The target is a bacterial polyketide cyclase/dehydrase.

Target sequence: MTTSWSRSYCQEITASPEKVWAVLADVSTWKEWNAGVEAIEIEGAFASGVWFSMVLPDNEVFRSQLIDVSVPLHFVDATWIGETVVRVTHSIEPLPMDRCRVTFTANAEGPEAQDIGDGASADFPEVLVSLAMYVEKR

Starting nanobody (both chains numbered sequentially): QVQLVETGGGLVQPGGSLKLSCAASGSKSSHFRSGWYRQAPGKQRELVATMTITGRTTSEDSVKGRFTISRDNAKNTVYLQMNSLKPEDTAVYYCNARYVFSRRKQYWGQGTQVTVSS

Predicted starting complex, target first:
């Protein structure tokens, strides 16, 4: 039986969907608003099928793949940890008056999905607040 | 629930070798980052060696070249090979595990005593 786990967090941002997308799609900005990213390198354009590598503060290095990129509204990446996959959906919902709601949804499937998914998403509330501050200051 | 049990400590003469084992249960060793720490009497616990989930290893300068961390995922076990042991290596050695994404949830073993005495 496949174990499945999911959790979502959201943040309203006083900025247009396009402005938020520009930040999310530029992986070089990620270390400025995401404390879980020490370094990042993408192996091509920000598009479906492209891989990127991240270095975490603990010297952990892993590769993730963009599996769905729908400009400027959402993208999904996938990371394999052994037999377990973690997919993170980053969604932008337009709101009136040049605002939007950004939602990060982590889905984990496979052995130990709950522990792995919880770890992968535990800091999303803080990350989302930092993203909002980063985008709104520009 | 992850449980870690260290074995392999003991009394050894200077220049000798020991191999510590850390058997994991309740999780796959391929799903967590592993570390070995040590604590000598009256001192703070200090990091000795680490291994990422992809197998990248790091050893602290005081043990570099003498201690090697390794893993056998089929046995769900992490090891510390200790060579050229010195009296200053005397300590309780602890195994540590943390899922690659987690910053707060980590697991510790009970510790195993290593004594290097002439």
């Amino acid at each position: 039986m496949t174990t499945s786990w999911s959790r979502s967090y959201c943040q309203e941002i006083t900025a247009s969907p396009e402005k938020v997308w520009a930040v999310l799609a530029d992986v070089s900005t990620w270390k400025e608003w995401n404390a879980g990213v020490e370094a990042i390198e993408i192996e091509g354009a920000f598009a479906s099928g492209v891989w990127f590598s991240m270095v975490l503060p603990d010297n952990e290095v892993f590769r993730s793949q963009l599996i769905d990129v729908s400009v400027p509204l959402h993208f999904v990446d996938a990371t394999w940890i052994g037999e377990t996959v973690v997919r993170v959906t980053h969604s932008i919902e337009p709101l009136p008056m040049d605002r939007c709601r950004v939602t990060f949804t982590a889905n984990a499937e496979g052995p130990e999905a709950q522990d792995i998914g919880d770890g992968a998403s535990a800091d999303f509330p803080e990350v989302l607040v930092s993203l909002a501050m980063y985008v709104e200051k520009r | 629930q992850v449980q870690l049990v260290e074995t392999g400590g003991g009394l050894v003469q200077p220049g000798g070798s020991l191999k510590l084992s850390c058997a994991a249960s309740g999780s796959k060793s391929s799903h967590f980052r592993s570390g070995w720490y040590r604590q000598a009497p009256g001192k703070q616990r200090e990091l000795v060696a680490t291994m990422t989930i992809t197998g990248r290893t790091t050893s602290e300068d005081s043990v570099k070249g003498r201690f090697t961390i390794s893993r056998d995922n089929a046995k769900n076990t992490v090891y510390l090979q200790m060579n050229s042991l010195k009296p200053e290596d005397t300590a309780v050695y602890y195994c540590n595990a943390r899922y690659v994404f987690s910053r707060r949830k980590q697991y510790w073993g009970q510790g195993t005593q290593v004594t290097v005495s002439s």

Every structure and outcome here reflects a prediction model's view of the interface, and none was measured in the lab.

The first design made two mutations in the nanobody's CDR3, F101A and R103K. The starting complex had no reliable pose, so neither Phe101 nor Arg103 had contacts to assign. The pair was expected to weaken binding. The variant did not settle on the target either, leaving no structural explanation, and the starting sequence remained the template.

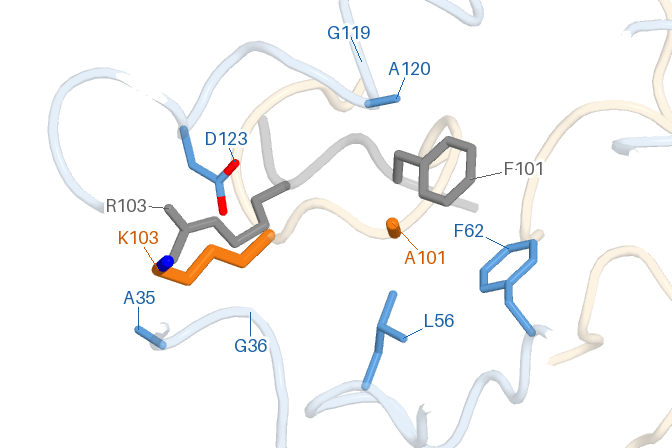
F101A and R103K are shown near target Leu56, Phe62 and Asp123, with old side chains gray, new ones orange and target residues blue. Here and below, any dashes link polar atoms that lie close in one sampled model; only those that persist from model to model count as bonds in the text.

The next design combined R33S in CDR1 with Y99P and V100A in CDR3, again at positions with no known contacts. For this variant, the predicted strength of binding grew, and it became the template. A defined pose emerged, in which the binder's Ala100 packed against target Ile81, its Ser33 grazed target Glu60, and its Pro99 made no lasting contact. Smaller side chains and a stiffer CDR3 may have let the loops approach the target, although no mutation could be credited alone.

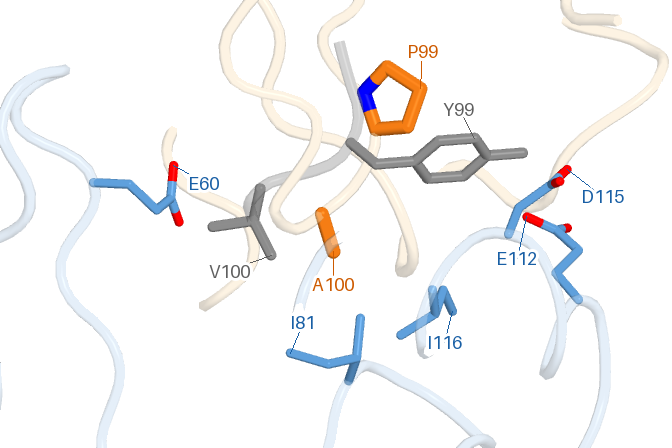
V100A and Y99P are shown with target Glu60, Ile81, Asp115 and Ile116.

K105I then replaced a CDR3 lysine that had no persistent partner on the target. With it introduced, the modelled affinity fell, and the template was kept. Ile105 lay against target Asp118, and the binder's Ala100 picked up target Phe62. Asp118 belongs to an acidic helical stretch, so the lysine's charge was probably useful even without a fixed salt bridge, whereas a hydrocarbon offers a carboxylate little.

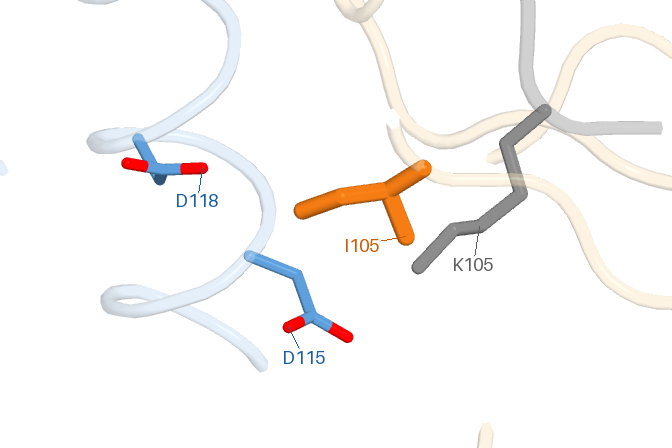
K105I is shown beside target Asp115 and Asp118.

S27D and T52V were tried together. In the template, Ser27 of CDR1 hydrogen-bonded to target Glu112, and Thr52 of CDR2 rested against target Glu60. The mutations were expected to weaken binding greatly, and neither was kept. The complex no longer had a dependable pose. Asp27 would have brought a negative charge up to a glutamate, and Val52 would have removed a hydroxyl beside another, so either could have been responsible.

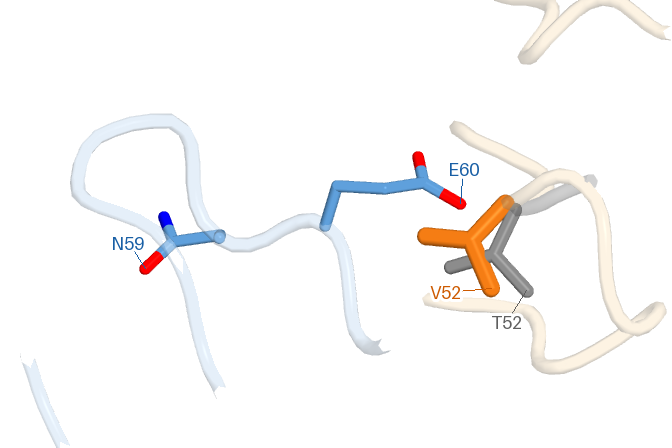
T52V is shown near target Asn59 and Glu60, with the variant laid onto the earlier design's pose.

Another design paired F32Y in CDR1 with T58D in CDR2, where neither original residue touched the target consistently. Its computed binding grew stronger, and both mutations entered the template. Tyr32 packed on target Glu112 and hydrogen-bonded to target Asp115, while Asp58 of the binder stayed out of contact. The binder's Tyr107 also settled against Asp115, although its Ser27 lost the hydrogen bond to Glu112 and its His31 stopped packing there. The tyrosine seemed the likelier contributor, since it kept the ring and added a donor for a carboxylate, but it was not tested alone.

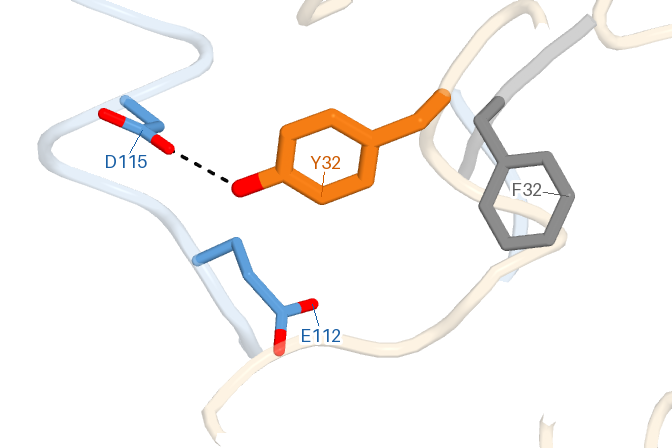
F32Y is shown with target Glu112 and Asp115.

I53V and K105Y came next. Ile53 of CDR2 made a backbone hydrogen bond to target Glu60 and packed on that residue and Phe62, both in a strand, while Lys105 by now formed a salt bridge with target Asp115. With these mutations, the predicted affinity fell, so the template stood. Val53 preserved the isoleucine's contacts, and the binder's Thr54 added a backbone hydrogen bond to Glu60. Tyr105, however, merely leaned on target Asp118, and packing was lost between binder Ala100 and target Ile116 and between binder Tyr107 and Asp115. As with K105I, removing the positive charge was a plausible cause.

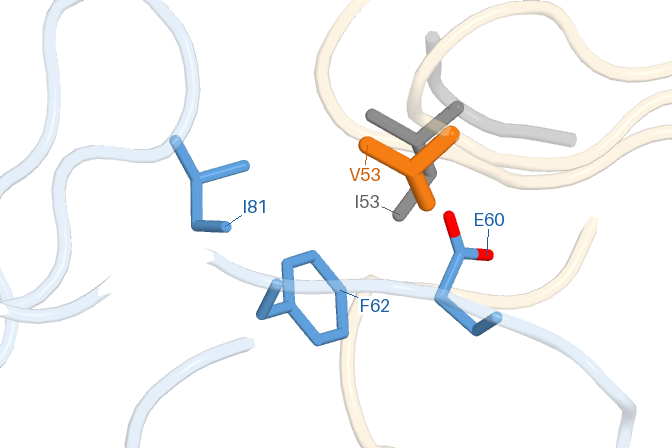
I53V is shown with target Glu60, Phe62 and Ile81.

Y32K, T52R and F101W then altered each of the CDRs. Tyr32 had engaged target Glu112 and Asp115, and Thr52 had touched target Glu60. Phe101 sat in a largely hydrophobic pocket between the target's strands (Phe62, Thr79, Ile81) and its helix (Ile116, Gly119, Ala120). The combination was expected to weaken binding severely and was dropped. No credible pose remained to show why. Tryptophan may have been too large for the pocket, arginine may have crowded the strand, or the tyrosine may have been missed. Added positive charge was apparently not sufficient, even against an acidic surface.

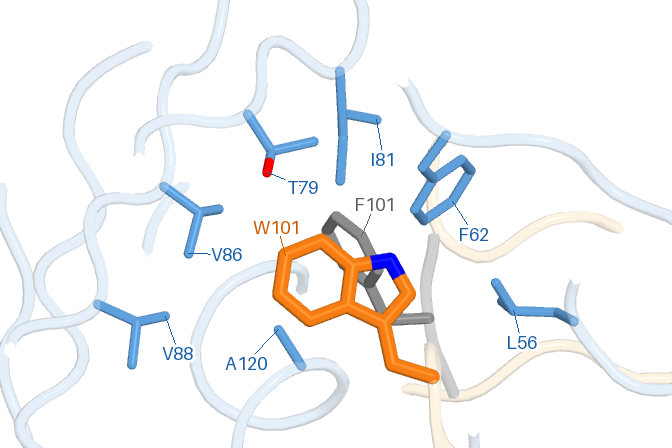
F101W is shown among target Leu56, Phe62, Thr79, Ile81, Val86, Val88 and Ala120.

The following design carried I53L and A100P. Ile53 lay on target Glu60 and Phe62, and Ala100 on target Ile81 and Ile116. The modelled strength of binding grew, making this the new template. Leu53 kept the backbone hydrogen bond and packing with Glu60 but exchanged Phe62 for Ile81, while Pro100 covered Phe62 as well as the alanine's partners. The binder's Ser33 gained a hydrogen bond to Glu60, and its His31 left target Pro111 and Ile116. Together the new side chains probably fitted the hydrophobic patch better, and consecutive prolines may have steadied the loop leading into Phe101.

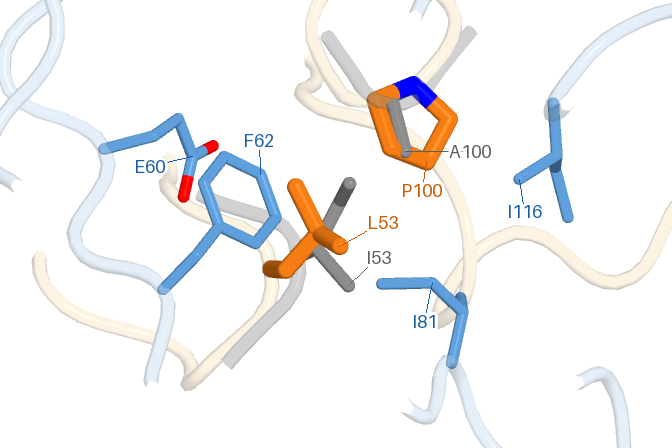
A100P and I53L are shown with target Glu60, Phe62, Ile81 and Ile116.

The reversion L53I was then combined with R103L and R104K in CDR3. Leu53 touched target Glu60 and Ile81, Arg103 formed a salt bridge with target Asp123, and Arg104 bridged to both Asp123 and Glu126 on the same helix. With these introduced, the computed affinity fell, and the template was unchanged. Ile53 went back from Ile81 to Phe62, Leu103 packed on target Asp58, and Lys104 found no stable partner. The binder's His31 gained a hydrogen bond to the Ile81 backbone, while its Phe101 lost target Thr79. The missing salt bridges were the most obvious cost, though their share could not be separated.

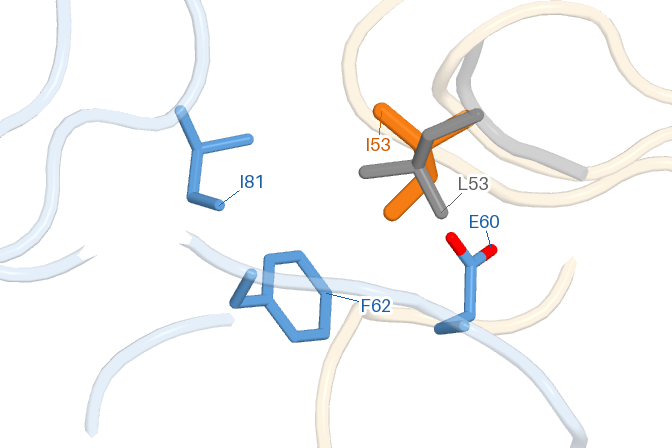
L53I is shown beside target Glu60, Phe62 and Ile81.

S27F, Y32F and Y107A each removed a hydroxyl. Ser27 only brushed target Glu112, Tyr32 packed on Glu112 and Asp115, and both Tyr32 and the CDR3 residue Tyr107 hydrogen-bonded to Asp115. The set was expected to weaken binding and was not carried forward. Phe27 packed on Glu112, and Phe32 retained the tyrosine's packing without its hydrogen bond. Ala107 lost touch with the target, and the binder's Phe101 slipped off target Ile116. This suggested that Asp115 was better served by hydrogen-bond donors than by rings alone.

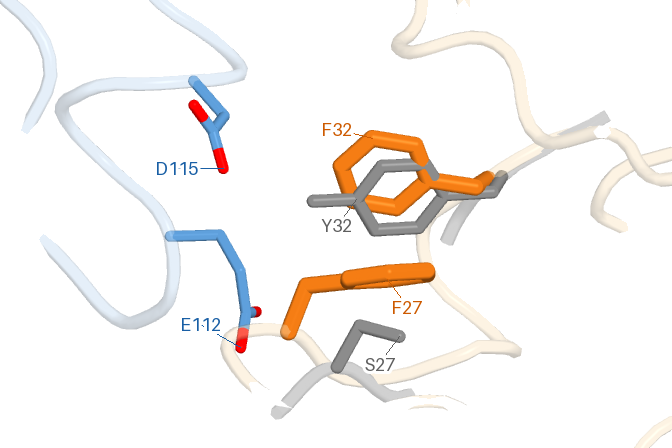
Y32F and S27F are shown with target Glu112 and Asp115.

Another design joined S29L in CDR1 to L53I and R104K. Ser29 had no regular target contact, Leu53 lay on target Glu60 and Ile81, and Arg104 paired with target Asp123 and Glu126. For this variant, the predicted strength of binding persisted at about the same level, and the template stayed. Leu29 made no steady contact either, Ile53 again traded Ile81 for Phe62, and Lys104 only skimmed Asp123. The binder's Ser33 also lost its hydrogen bond to Glu60. The contacts did not explain why these losses cost so little.

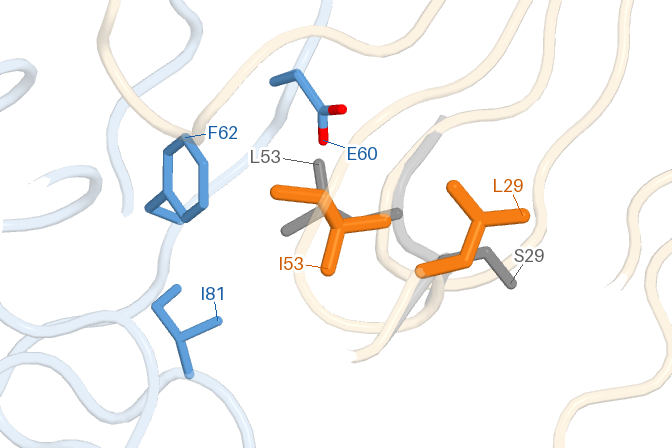
L53I and S29L are shown with target Glu60, Phe62 and Ile81.

L53I and R104K were also tried without a third mutation, replacing the same leucine at the target's strands and the same arginine at its helix. Here the modelled affinity fell sharply, and the template was retained. Ile53 shifted as before, and Lys104 had no lasting contact. The binder's Ser33 lost its bond to target Glu60, its Phe101 left target Ile116, and its Tyr107 stopped packing on target Asp115. In exchange, binder Lys28 reached target Pro111, and binder His31 bonded to the backbone of target Ile81 and Glu83. Lysine never reproduced the salt bridges of Arg104, perhaps because a guanidinium spans neighbouring carboxylates more easily. Still, the same pair had fared less badly with either S29L or R103L, for no clear structural reason, so the size of the penalty deserved caution.

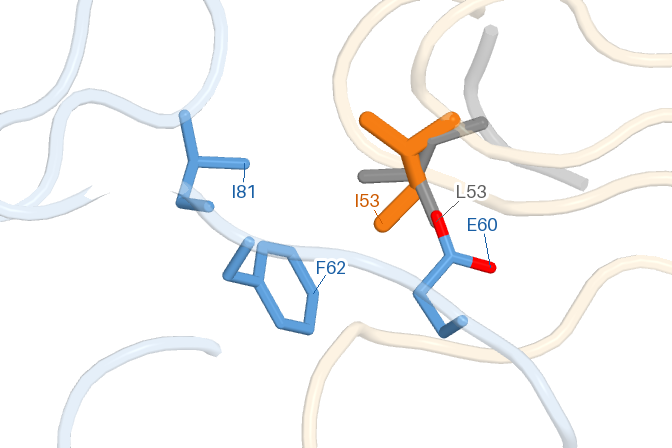
L53I is shown against target Glu60, Phe62 and Ile81.

F101Q and R103Y replaced the phenylalanine in the target's hydrophobic pocket and an arginine paired with target Asp123. They were expected to weaken binding drastically, and both were discarded. The binder could no longer be placed with confidence. A polar amide would suit that pocket poorly, and tyrosine cannot form a salt bridge, so either mutation or both may have mattered.

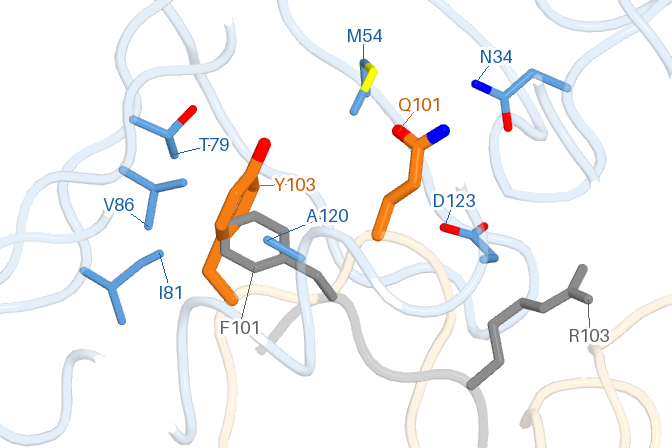
F101Q and R103Y are shown with target residues including Thr79, Ile81, Ala120 and Asp123.

S34M, on its own, changed a CDR1 serine that made no steady contact with the target. The computed strength of binding grew, and the variant became the template. Met34 did not engage the target either, but new packing appeared in CDR3: Arg98 on target Asp58, Phe101 on target Leu56, and Arg103 on target Ala35. This position usually points into a nanobody's core, so methionine may have filled space beneath the loops and helped to position them.

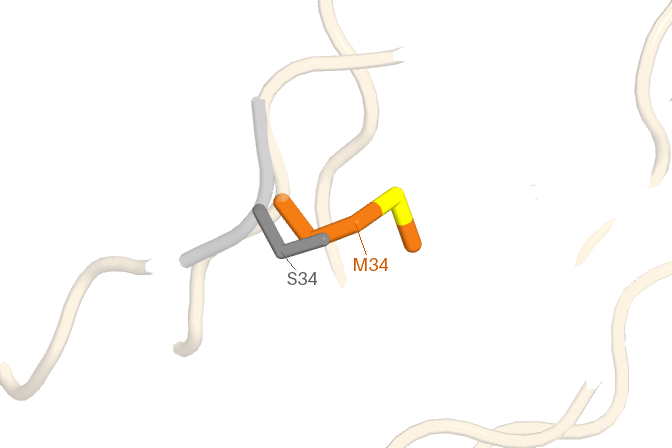
S34M is shown with no target residue close enough to be drawn.

L53I was then paired with K105I. In this template, Leu53 packed on target Glu60, Phe62 and Ile81, and Lys105 formed salt bridges with target Asp115 and Asp118. With the pair introduced, the predicted affinity fell, and the template was kept. Ile53 lost Ile81, and Ile105 lay on target Asp118 and Ala122. The binder's Val2 gained a backbone hydrogen bond to Asp115, and its Pro99 and Ser102 met target Gly119, but its Phe101 came away from target Leu56, Ile116 and Gly119. Peripheral contacts apparently could not make up for the lost charge and a less well seated phenylalanine.

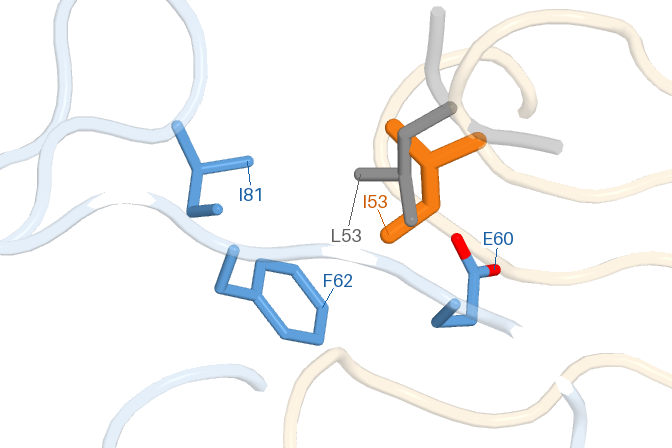
L53I is shown near target Glu60, Phe62 and Ile81.

The best design overall was therefore the S34M template, which differed from the start by F32Y, R33S, S34M, I53L, T58D, Y99P and V100P. It was predicted to bind far better than the starting nanobody, although confidence in its interface was only moderate.

Final sequence: QVQLVETGGGLVQPGGSLKLSCAASGSKSSHYSMGWYRQAPGKQRELVATMTLTGRTDSEDSVKGRFTISRDNAKNTVYLQMNSLKPEDTAVYYCNARPPFSRRKQYWGQGTQVTVSS

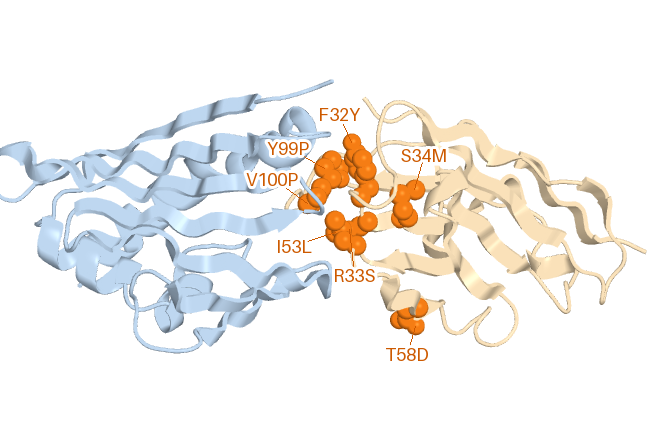
The whole final complex is shown with the target pale blue, the binder pale orange and the side chains that differ from the start as orange spheres.

Taken together, the predictions favored a hydrophobic centre with donors and positive charges around it. The binder's Phe101 filled the pocket lined by target Leu56, Phe62, Thr79, Ile81, Ile116, Gly119 and Ala120, with binder Pro100 and Leu53 covering the adjoining patch. Along the target's acidic helix, they favored arginines at binder positions 103 and 104 for Asp123 and Glu126, lysine at 105 for Asp115 and Asp118, and tyrosines at 32 and 107 to hydrogen-bond with Asp115. Target Glu60 was met by the binder's small polar Ser33 and Thr52 and the backbone of Leu53. At the rim, binder Arg98 and Lys28 paired with target Asp58 and Glu83, though neither was varied, and binder Met34 seemed to help from behind the interface.

The predictions disfavored designs that made binder position 101 smaller, larger or polar, removed the positive charges at 103 or 105, stripped the tyrosine hydroxyls, replaced Thr52, or put an acid beside target Glu112. They also mostly disfavored Ile53 combined with Lys104. Only K105I and S34M were tested singly, so the other preferences remained inferences from mutations made together.